Engineer: The target is a fucolectin-related protein from Streptococcus pneumoniae serotype 4: GSHMASTPDKFNDGNLNIAYAKPTTQSSVDYNGDPNRAVDGNRNGNFNSGSVTHTRADNPSWWEVDLKKMDKVGLVKIYNRTDAETQRLSNFDVILYDNNRNEVAKKHVNNLSGESVSLDFKEKGARYIKVKLLTSGVPLSLAEVEVFRES

The starting design is a 93-residue minibinder: NELQAALAEIRSLIRQLNDALEEMVDTSDKKVRRKLRRRIRKLLREIKERIEAVAASGSEEARNSAEQENRVYRQFPRFFAKIMKQEAARAAQ

Predicted structure:
Amino acid sequence: GSHMASTPDKFNDGNLNIAYAKPTTQSSVDYNGDPNRAVDGNRNGNFNSGSVTHTRADNPSWWEVDLKKMDKVGLVKIYNRTDAETQRLSNFDVILYDNNRNEVAKKHVNNLSGESVSLDFKEKGARYIKVKLLTSGVPLSLAEVEVFRES
Amino acid sequence: NELQAALAEIRSLIRQLNDALEEMVDTSDKKVRRKLRRRIRKLLREIKERIEAVAASGSEEARNSAEQENRVYRQFPRFFAKIMKQEAARAAQ
């Protein structure tokens, strides 16, 4: 049998997460689950550890990061809450906007097959990245959203 | 409290480190890059020392908090090493 006691945390194979500590907003805040928890570098999806976002049951719920400038968006990795209600992160769009708030890309996700999903925006120029549930009345929780220039 | 203040300072330094790394990737000016390299190395050392000091303060809460900060922190030296390797490769051309 295998033998490794734990897998070391990785900073995505040495790529820079351009979403780290960037300004965030979301549709509302419940349980002190502030939106900056998704860009604090902590992927721990246990809500009680204090690094998972939480909205109310909005119509619909959304979360967004401002990269502060037009930047190159390759991979976007989204990490889910892991301790409860994991089905809530389903039927959602990830939307990229330019400086003028024009939509420049959108990808739809039905369900996650694990605790995270990676989306390749193929180095699209964008400033804002939004995660938007398409089902109304469902809270949105995110453990972490990482954005890499590289695909 | 004293633990929360120490953690806030560590987080602030990590944000400064991230900003310096992002700037270094985005600039080609050799003088600016040299200043950024010195600042990045200083930040890496200081953050590590402060995380270790929190862990050494002895409470289980402090040790767990230090480990959490270390998990965020240790991602950055790996990235810095990558861009230094890329810089050395370009200089060899």
């Amino acid at each position: 049998g295998s033998h490794m006691a734990s897998t070391p945390d990785k900073f995505n194979d040495g790529n820079l997460n351009i979403a780290y500590a960037k300004p965030t907003t979301q549709s509302s805040v419940d349980y002190n689950g502030d939106p900056n928890r998704a860009v604090d570098g902590n992927r721990n999806g246990n809500f009680n550890s204090g690094s998972v976002t939480h909205t109310r049951a909005d119509n619909p719920s959304w979360w967004e990061v401002d990269l502060k400038k037009m930047d190159k968006v390759g991979l976007v990795k989204i990490y889910n809450r892991t301790d409860a209600e994991t089905q809530r992160l389903s039927n959602f769009d990830v939307i990229l906007y330019d400086n003028n708030r024009n939509e420049v890309a959108k990808k739809h996700v039905n369900n996650l097959s694990g605790e995270s999903v990676s989306l390749d925006f193929k180095e699209k120029g964008a400033r804002y990245i939004k995660v938007k549930l398409l089902t109304s009345g469902v809270p949105l929780s995110l453990a972490e959203v990482e954005v890499f220039r590289e695909s | 409290n004293e633990l929360q203040a120490a953690l806030a300072e560590i987080r602030s330094l990590i944000r400064q480190l991230n900003d310096a790394l992002e700037e270094m990737v985005d600039t080609s000016d050799k003088k600016v890059r040299r200043k950024l390299r010195r600042r990045i190395r200083k930040l890496l050392r200081e953050i590590k020392e402060r995380i270790e000091a929190v862990a050494a303060s002895g409470s289980e809460e402090a040790r767990n908090s230090a480990e959490q900060e270390n998990r965020v922190y240790r991602q950055f030296p790996r990235f810095f090493a990558k861009i230094m390797k890329q810089e050395a490769a370009r200089a060899a051309q």

How does it sit?

Analyst: The structures and binding changes here all come from computation, with nothing measured at the bench. On binder helix 1, I14 and N18 lie against target Y20, and R15 against target A21. Binder E22 touches target L16 and forms salt bridges with target K22 and K69, though it sits near the like-charged target D71. Binder D26 pairs with target K69 and R149.

On helix 3, V72 meets target Y20 and G41, Q75 meets target F11, and F76 rests on target Y20. Binder F79 covers target G14, N15 and L16, and K82 hydrogen-bonds to target N15. The site is mostly loops.

Engineer: How does the V25R mutant stack up against the starting design?

Analyst: Ahead of it in predicted binding. On helix 1, valine only grazes target R149. Arginine packs against it, despite the positive charges of target R149 and K69. Binder Q68 gains a hydrogen bond to target N42, and F76 reaches target L16, while binder E22 leaves target L16, K69 and D71. Longer reach may explain the gain. V25R enters the parent sequence, the best design so far.

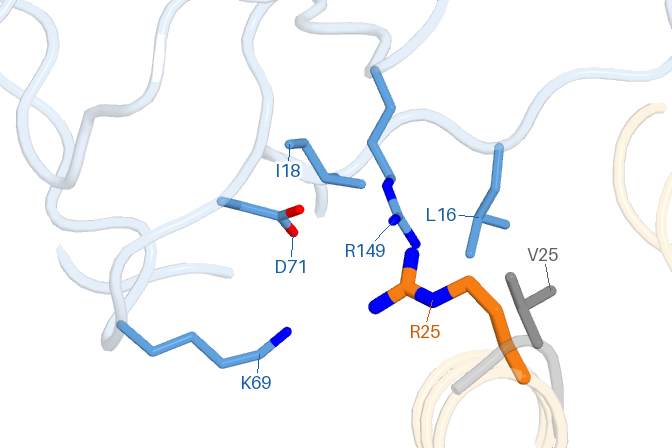
V25R, with the old side chain gray, the new one orange, and target L16, I18, K69, D71 and R149 blue. These views use one predicted model apiece and draw its polar contacts as dashes; a bond that most other predictions lack is treated as absent in the text.

Engineer: Good or bad for binding: N18H?

Analyst: Good, by prediction. Asparagine on helix 1 leans on target Y20. Histidine keeps that contact, adds target L16 and hydrogen-bonds to the backbone of target N17. A ring that both packs and hydrogen-bonds seems to suit this loop. Binder R25 also gains a salt bridge to target D71, though binder E22 nears that acid again. N18H is kept.

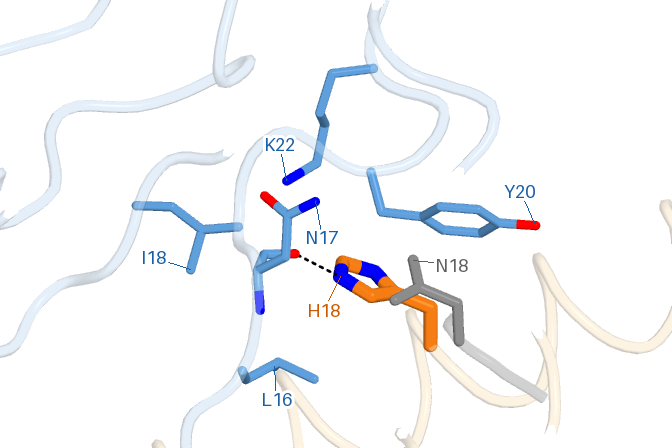
N18H beside target L16, N17, I18, Y20 and K22.

Engineer: Does R74K weaken the interaction?

Analyst: No, the modelled interaction is essentially unaffected. Neither side chain makes lasting contact with the target from this helix 3 position. The parent keeps R74.

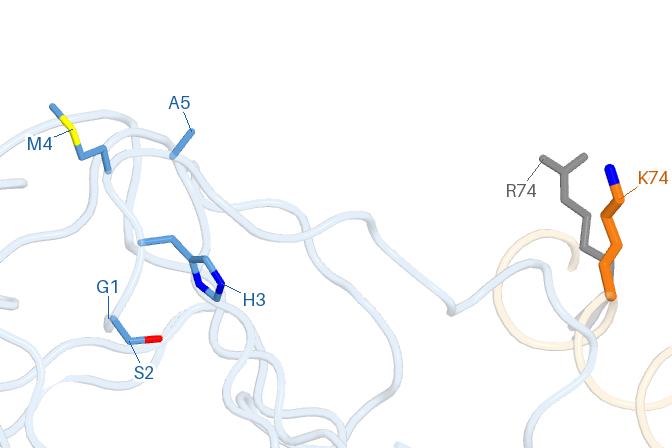
R74K with target residues G1 through A5.

Engineer: How does R25K compare with the parent sequence?

Analyst: Its predicted binding falls behind. Arginine bridges to target D71 and packs against target R149, whereas lysine loses the bridge and only brushes target R149. Binder E22 regains target K69 and binder Q75 regains target F11, without making up the difference. Since arginine beats both valine and lysine, its long reach and flat guanidinium group probably matter beyond charge alone. R25 stays.

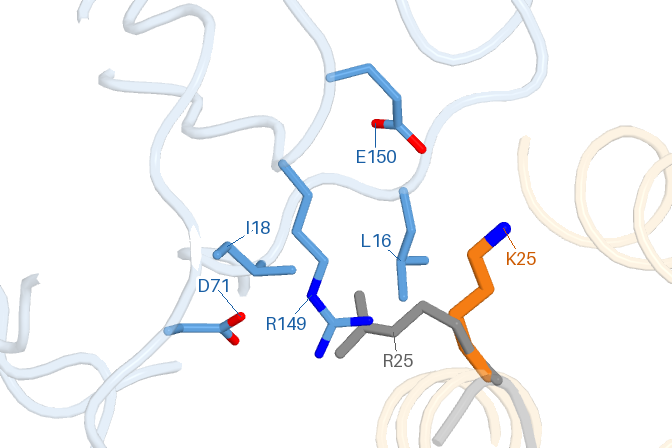
R25K near target L16, I18, D71, R149 and E150.

Engineer: Is R71A good or bad for binding?

Analyst: Neither, as computed. Binder R71, on helix 3, has no stable hold on the target, and neither does alanine. The swap is set aside.

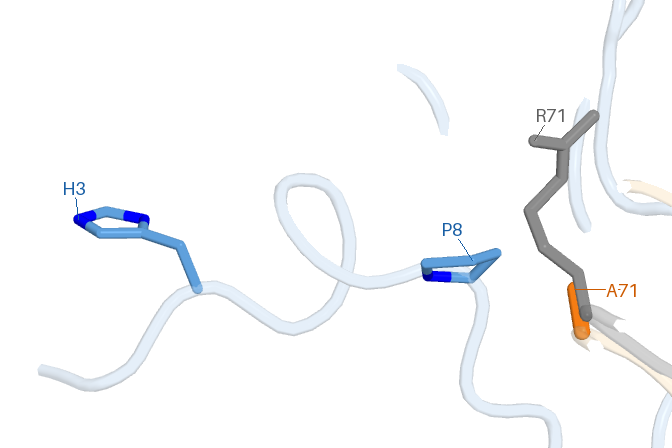
R71A with target H3 and P8.

Engineer: Does Q68R loosen the binder's hold?

Analyst: No, predicted binding is about the same. Glutamine on helix 3 rests against target N42, while arginine merely skims it, suggesting that this packing contributes little. Q68 remains.

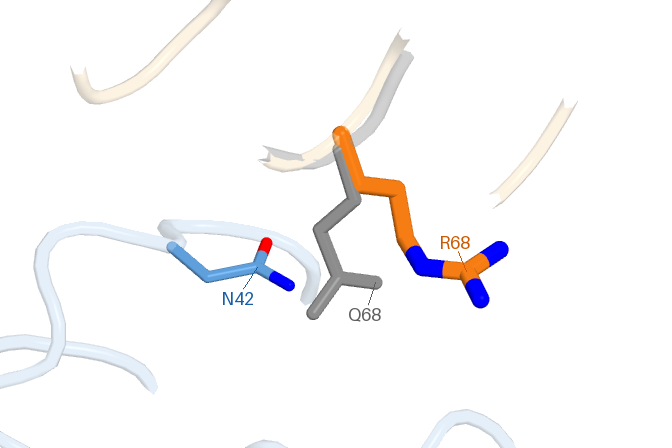
Q68R beside target N42.

Engineer: Where does Q16E+F76M stand against the parent sequence?

Analyst: Ahead in modelled binding. Binder position 16, on helix 1, has no steady target partner before or after. On helix 3, F76 lies against target L16 and Y20, whereas methionine only grazes target L16. Meanwhile binder L21 settles onto target L16, Q68 hydrogen-bonds to the backbone of target G41, and D26 loses its bridge to target R149. Flexible methionine might let the helices seat differently, but neither swap is tested alone, so neither can take the credit. Both are carried forward.

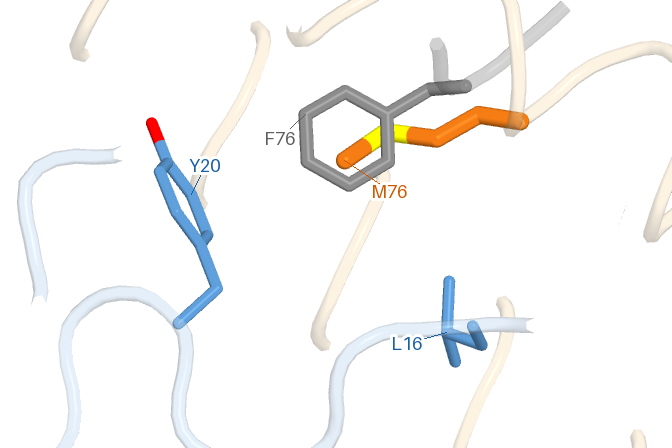
F76M with target L16 and Y20.

Engineer: Good or bad for binding: L21A?

Analyst: Bad, with a large predicted loss. Both leucine and alanine touch target L16 from helix 1, so the contact partners don't explain it. Presumably leucine fills hydrophobic space that a methyl group leaves empty. L21 stays.

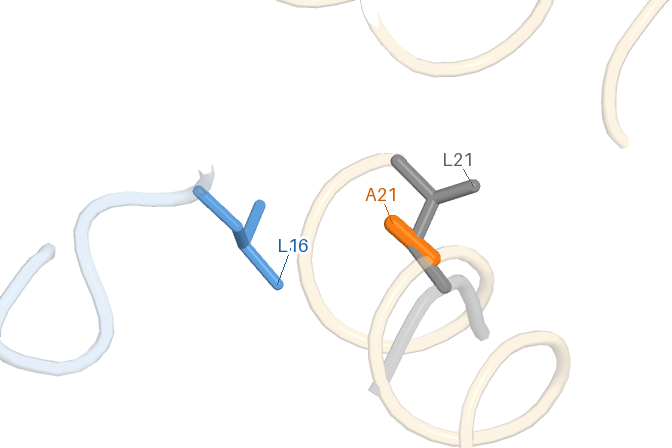
L21A beside target L16.

Engineer: Does I83L weaken the interaction?

Analyst: No, it is expected to be essentially unchanged. Neither isomer engages the target steadily from this spot on helix 3. The parent keeps I83.

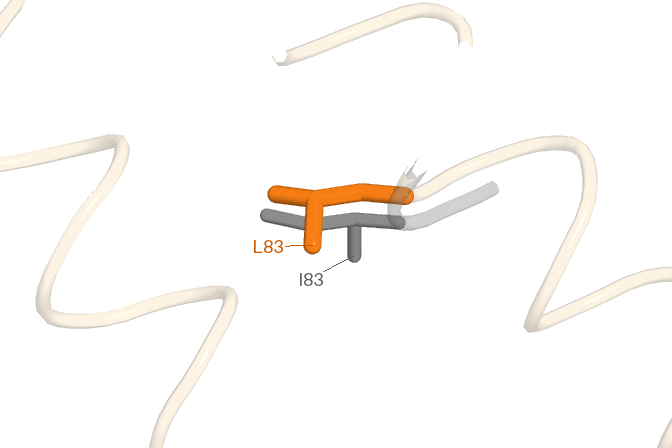
I83L, with no target residue close enough to draw.

Engineer: How does the I14L+R41E mutant stack up?

Analyst: Roughly level with the parent in predicted binding. Leucine on helix 1 meets target Y20 as isoleucine does, and binder position 41, on helix 2, makes no lasting target contact with either charge. Binder L21 loses its packing against target L16, at no evident net cost. Neither swap is kept.

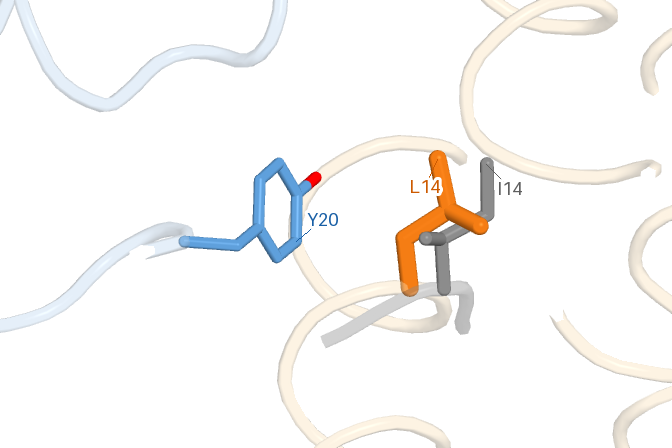
I14L from the double mutant, beside target Y20.

Engineer: And I14L alone, good or bad?

Analyst: Neither, by prediction. The contact with target Y20 persists, and binder H18 additionally touches target I18. An aliphatic side chain of the same size seems interchangeable here. The parent retains I14.

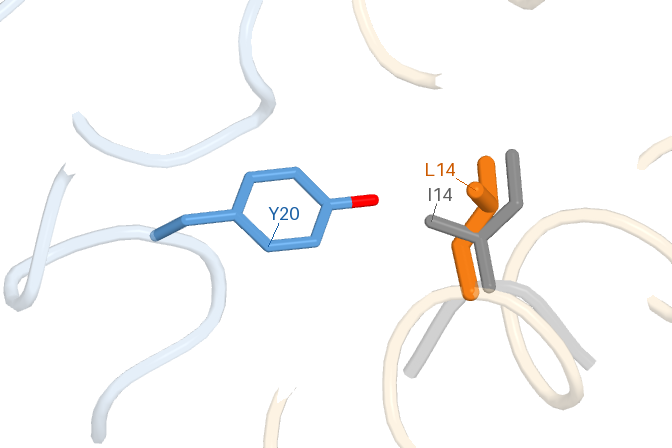
I14L alone, beside target Y20.

Engineer: Does I14F weaken the interaction?

Analyst: Yes, the computed interaction weakens sharply. Phenylalanine still lies against target Y20, but binder Q68 loses its hydrogen bond to the backbone of target G41, and binder E22 moves away from target D71. With leucine tolerated, the likely trouble is that a bulky, rigid ring disturbs how the helices sit. The swap is dropped.

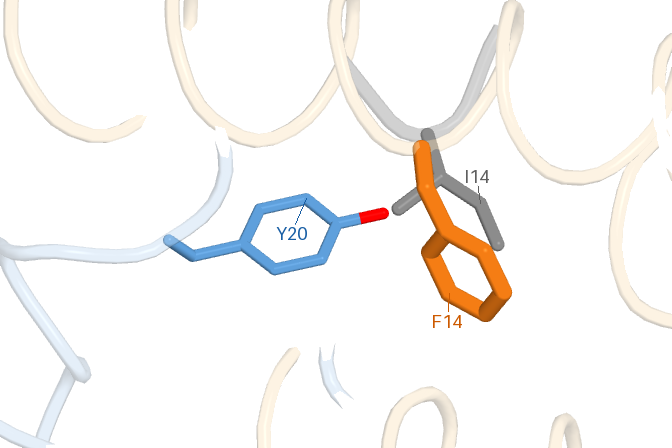
I14F next to target Y20.

Engineer: How does A8D fare against the parent sequence?

Analyst: About level in modelled binding. This helix 1 position has no steady target contact as alanine or aspartate, so the added charge appears to matter little. A8 remains.

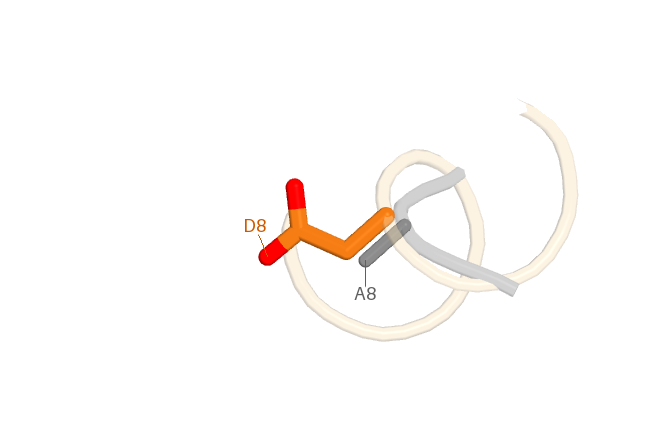
A8D, with no target residue near enough to show.

Engineer: Good or bad for binding: F79L?

Analyst: Bad, and the predicted drop is large. Phenylalanine on helix 3 covers target G14 and L16. Leucine touches both, plus target N15, but helix 1 contacts shift. Binder R25 loses its salt bridge to target D71 and meets target L16, while binder D26 regains target R149. A broad, flat ring may fit over the glycine-containing loop better than a branched chain does. F79 stays.

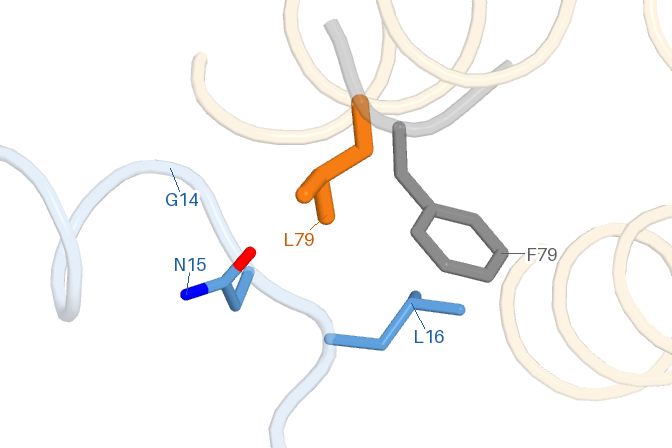
F79L with target G14, N15 and L16.

Engineer: Does I14R+H18Q weaken the interaction?

Analyst: Yes, predicted binding is far weaker. On helix 1, arginine keeps the packing against target Y20 and adds a hydrogen bond to it. Glutamine, like histidine, touches target L16 and Y20 and bonds to the backbone of target N17. The contacts therefore don't explain the loss. Partly burying a charge or giving up the histidine ring could be costly, but neither swap is isolated. Both are discarded.

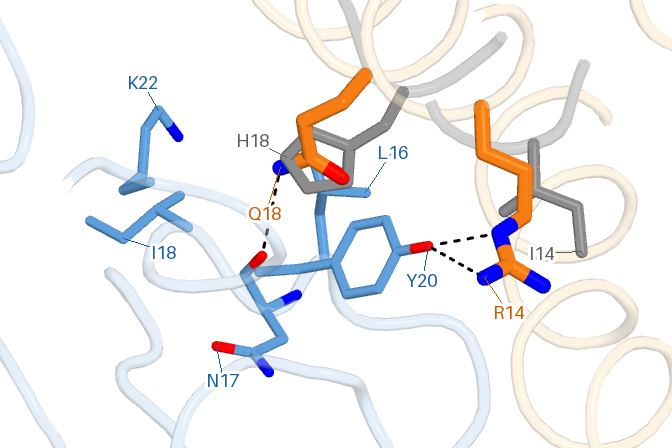
I14R+H18Q with target L16, N17, I18, Y20 and K22.

Engineer: Which design comes out best overall?

Analyst: The one carrying Q16E+N18H+V25R+F76M. Its predicted binding is far better than the starting design's, and its interface is modelled with confidence: NELQAALAEIRSLIRELHDALEEMRDTSDKKVRRKLRRRIRKLLREIKERIEAVAASGSEEARNSAEQENRVYRQMPRFFAKIMKQEAARAAQ

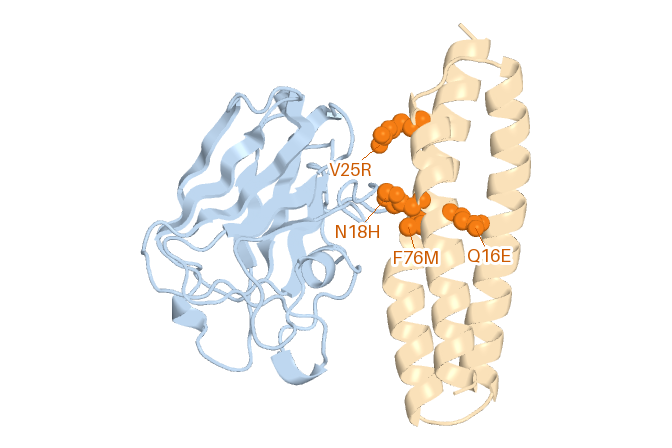
The whole final complex, with the target pale blue, the binder pale orange and the side chains from Q16E+N18H+V25R+F76M as orange spheres.

Engineer: What does this target want from a binder?

Analyst: The predictions favor closely fitted packing around target L16 and Y20. On binder helix 1, that means isoleucine or leucine at 14, leucine at 21, and histidine at 18, which also bonds to the loop's backbone. At 25 they favor arginine, reaching target D71 and R149, while binder E22 and D26 pair with target K22 and K69 respectively.

On helix 3, they favor phenylalanine at 79 over target G14 and L16. Around it, binder Q68, Q75 and K82 supply hydrogen bonds, V72 rests on target Y20, and R78 bridges to target D13, though of these only Q68 is varied, with little effect. Methionine at 76 is supported only together with glutamate at 16.

The swaps to avoid, by prediction, are I14F, L21A, R25K, F79L and the pair I14R+H18Q. Those at binder positions 8, 41, 71, 74 and 83, which lack steady target contact, offer no expected gain. Side-chain size and shape appear decisive here, since a mutant can touch the same target residues and still be predicted to bind far worse.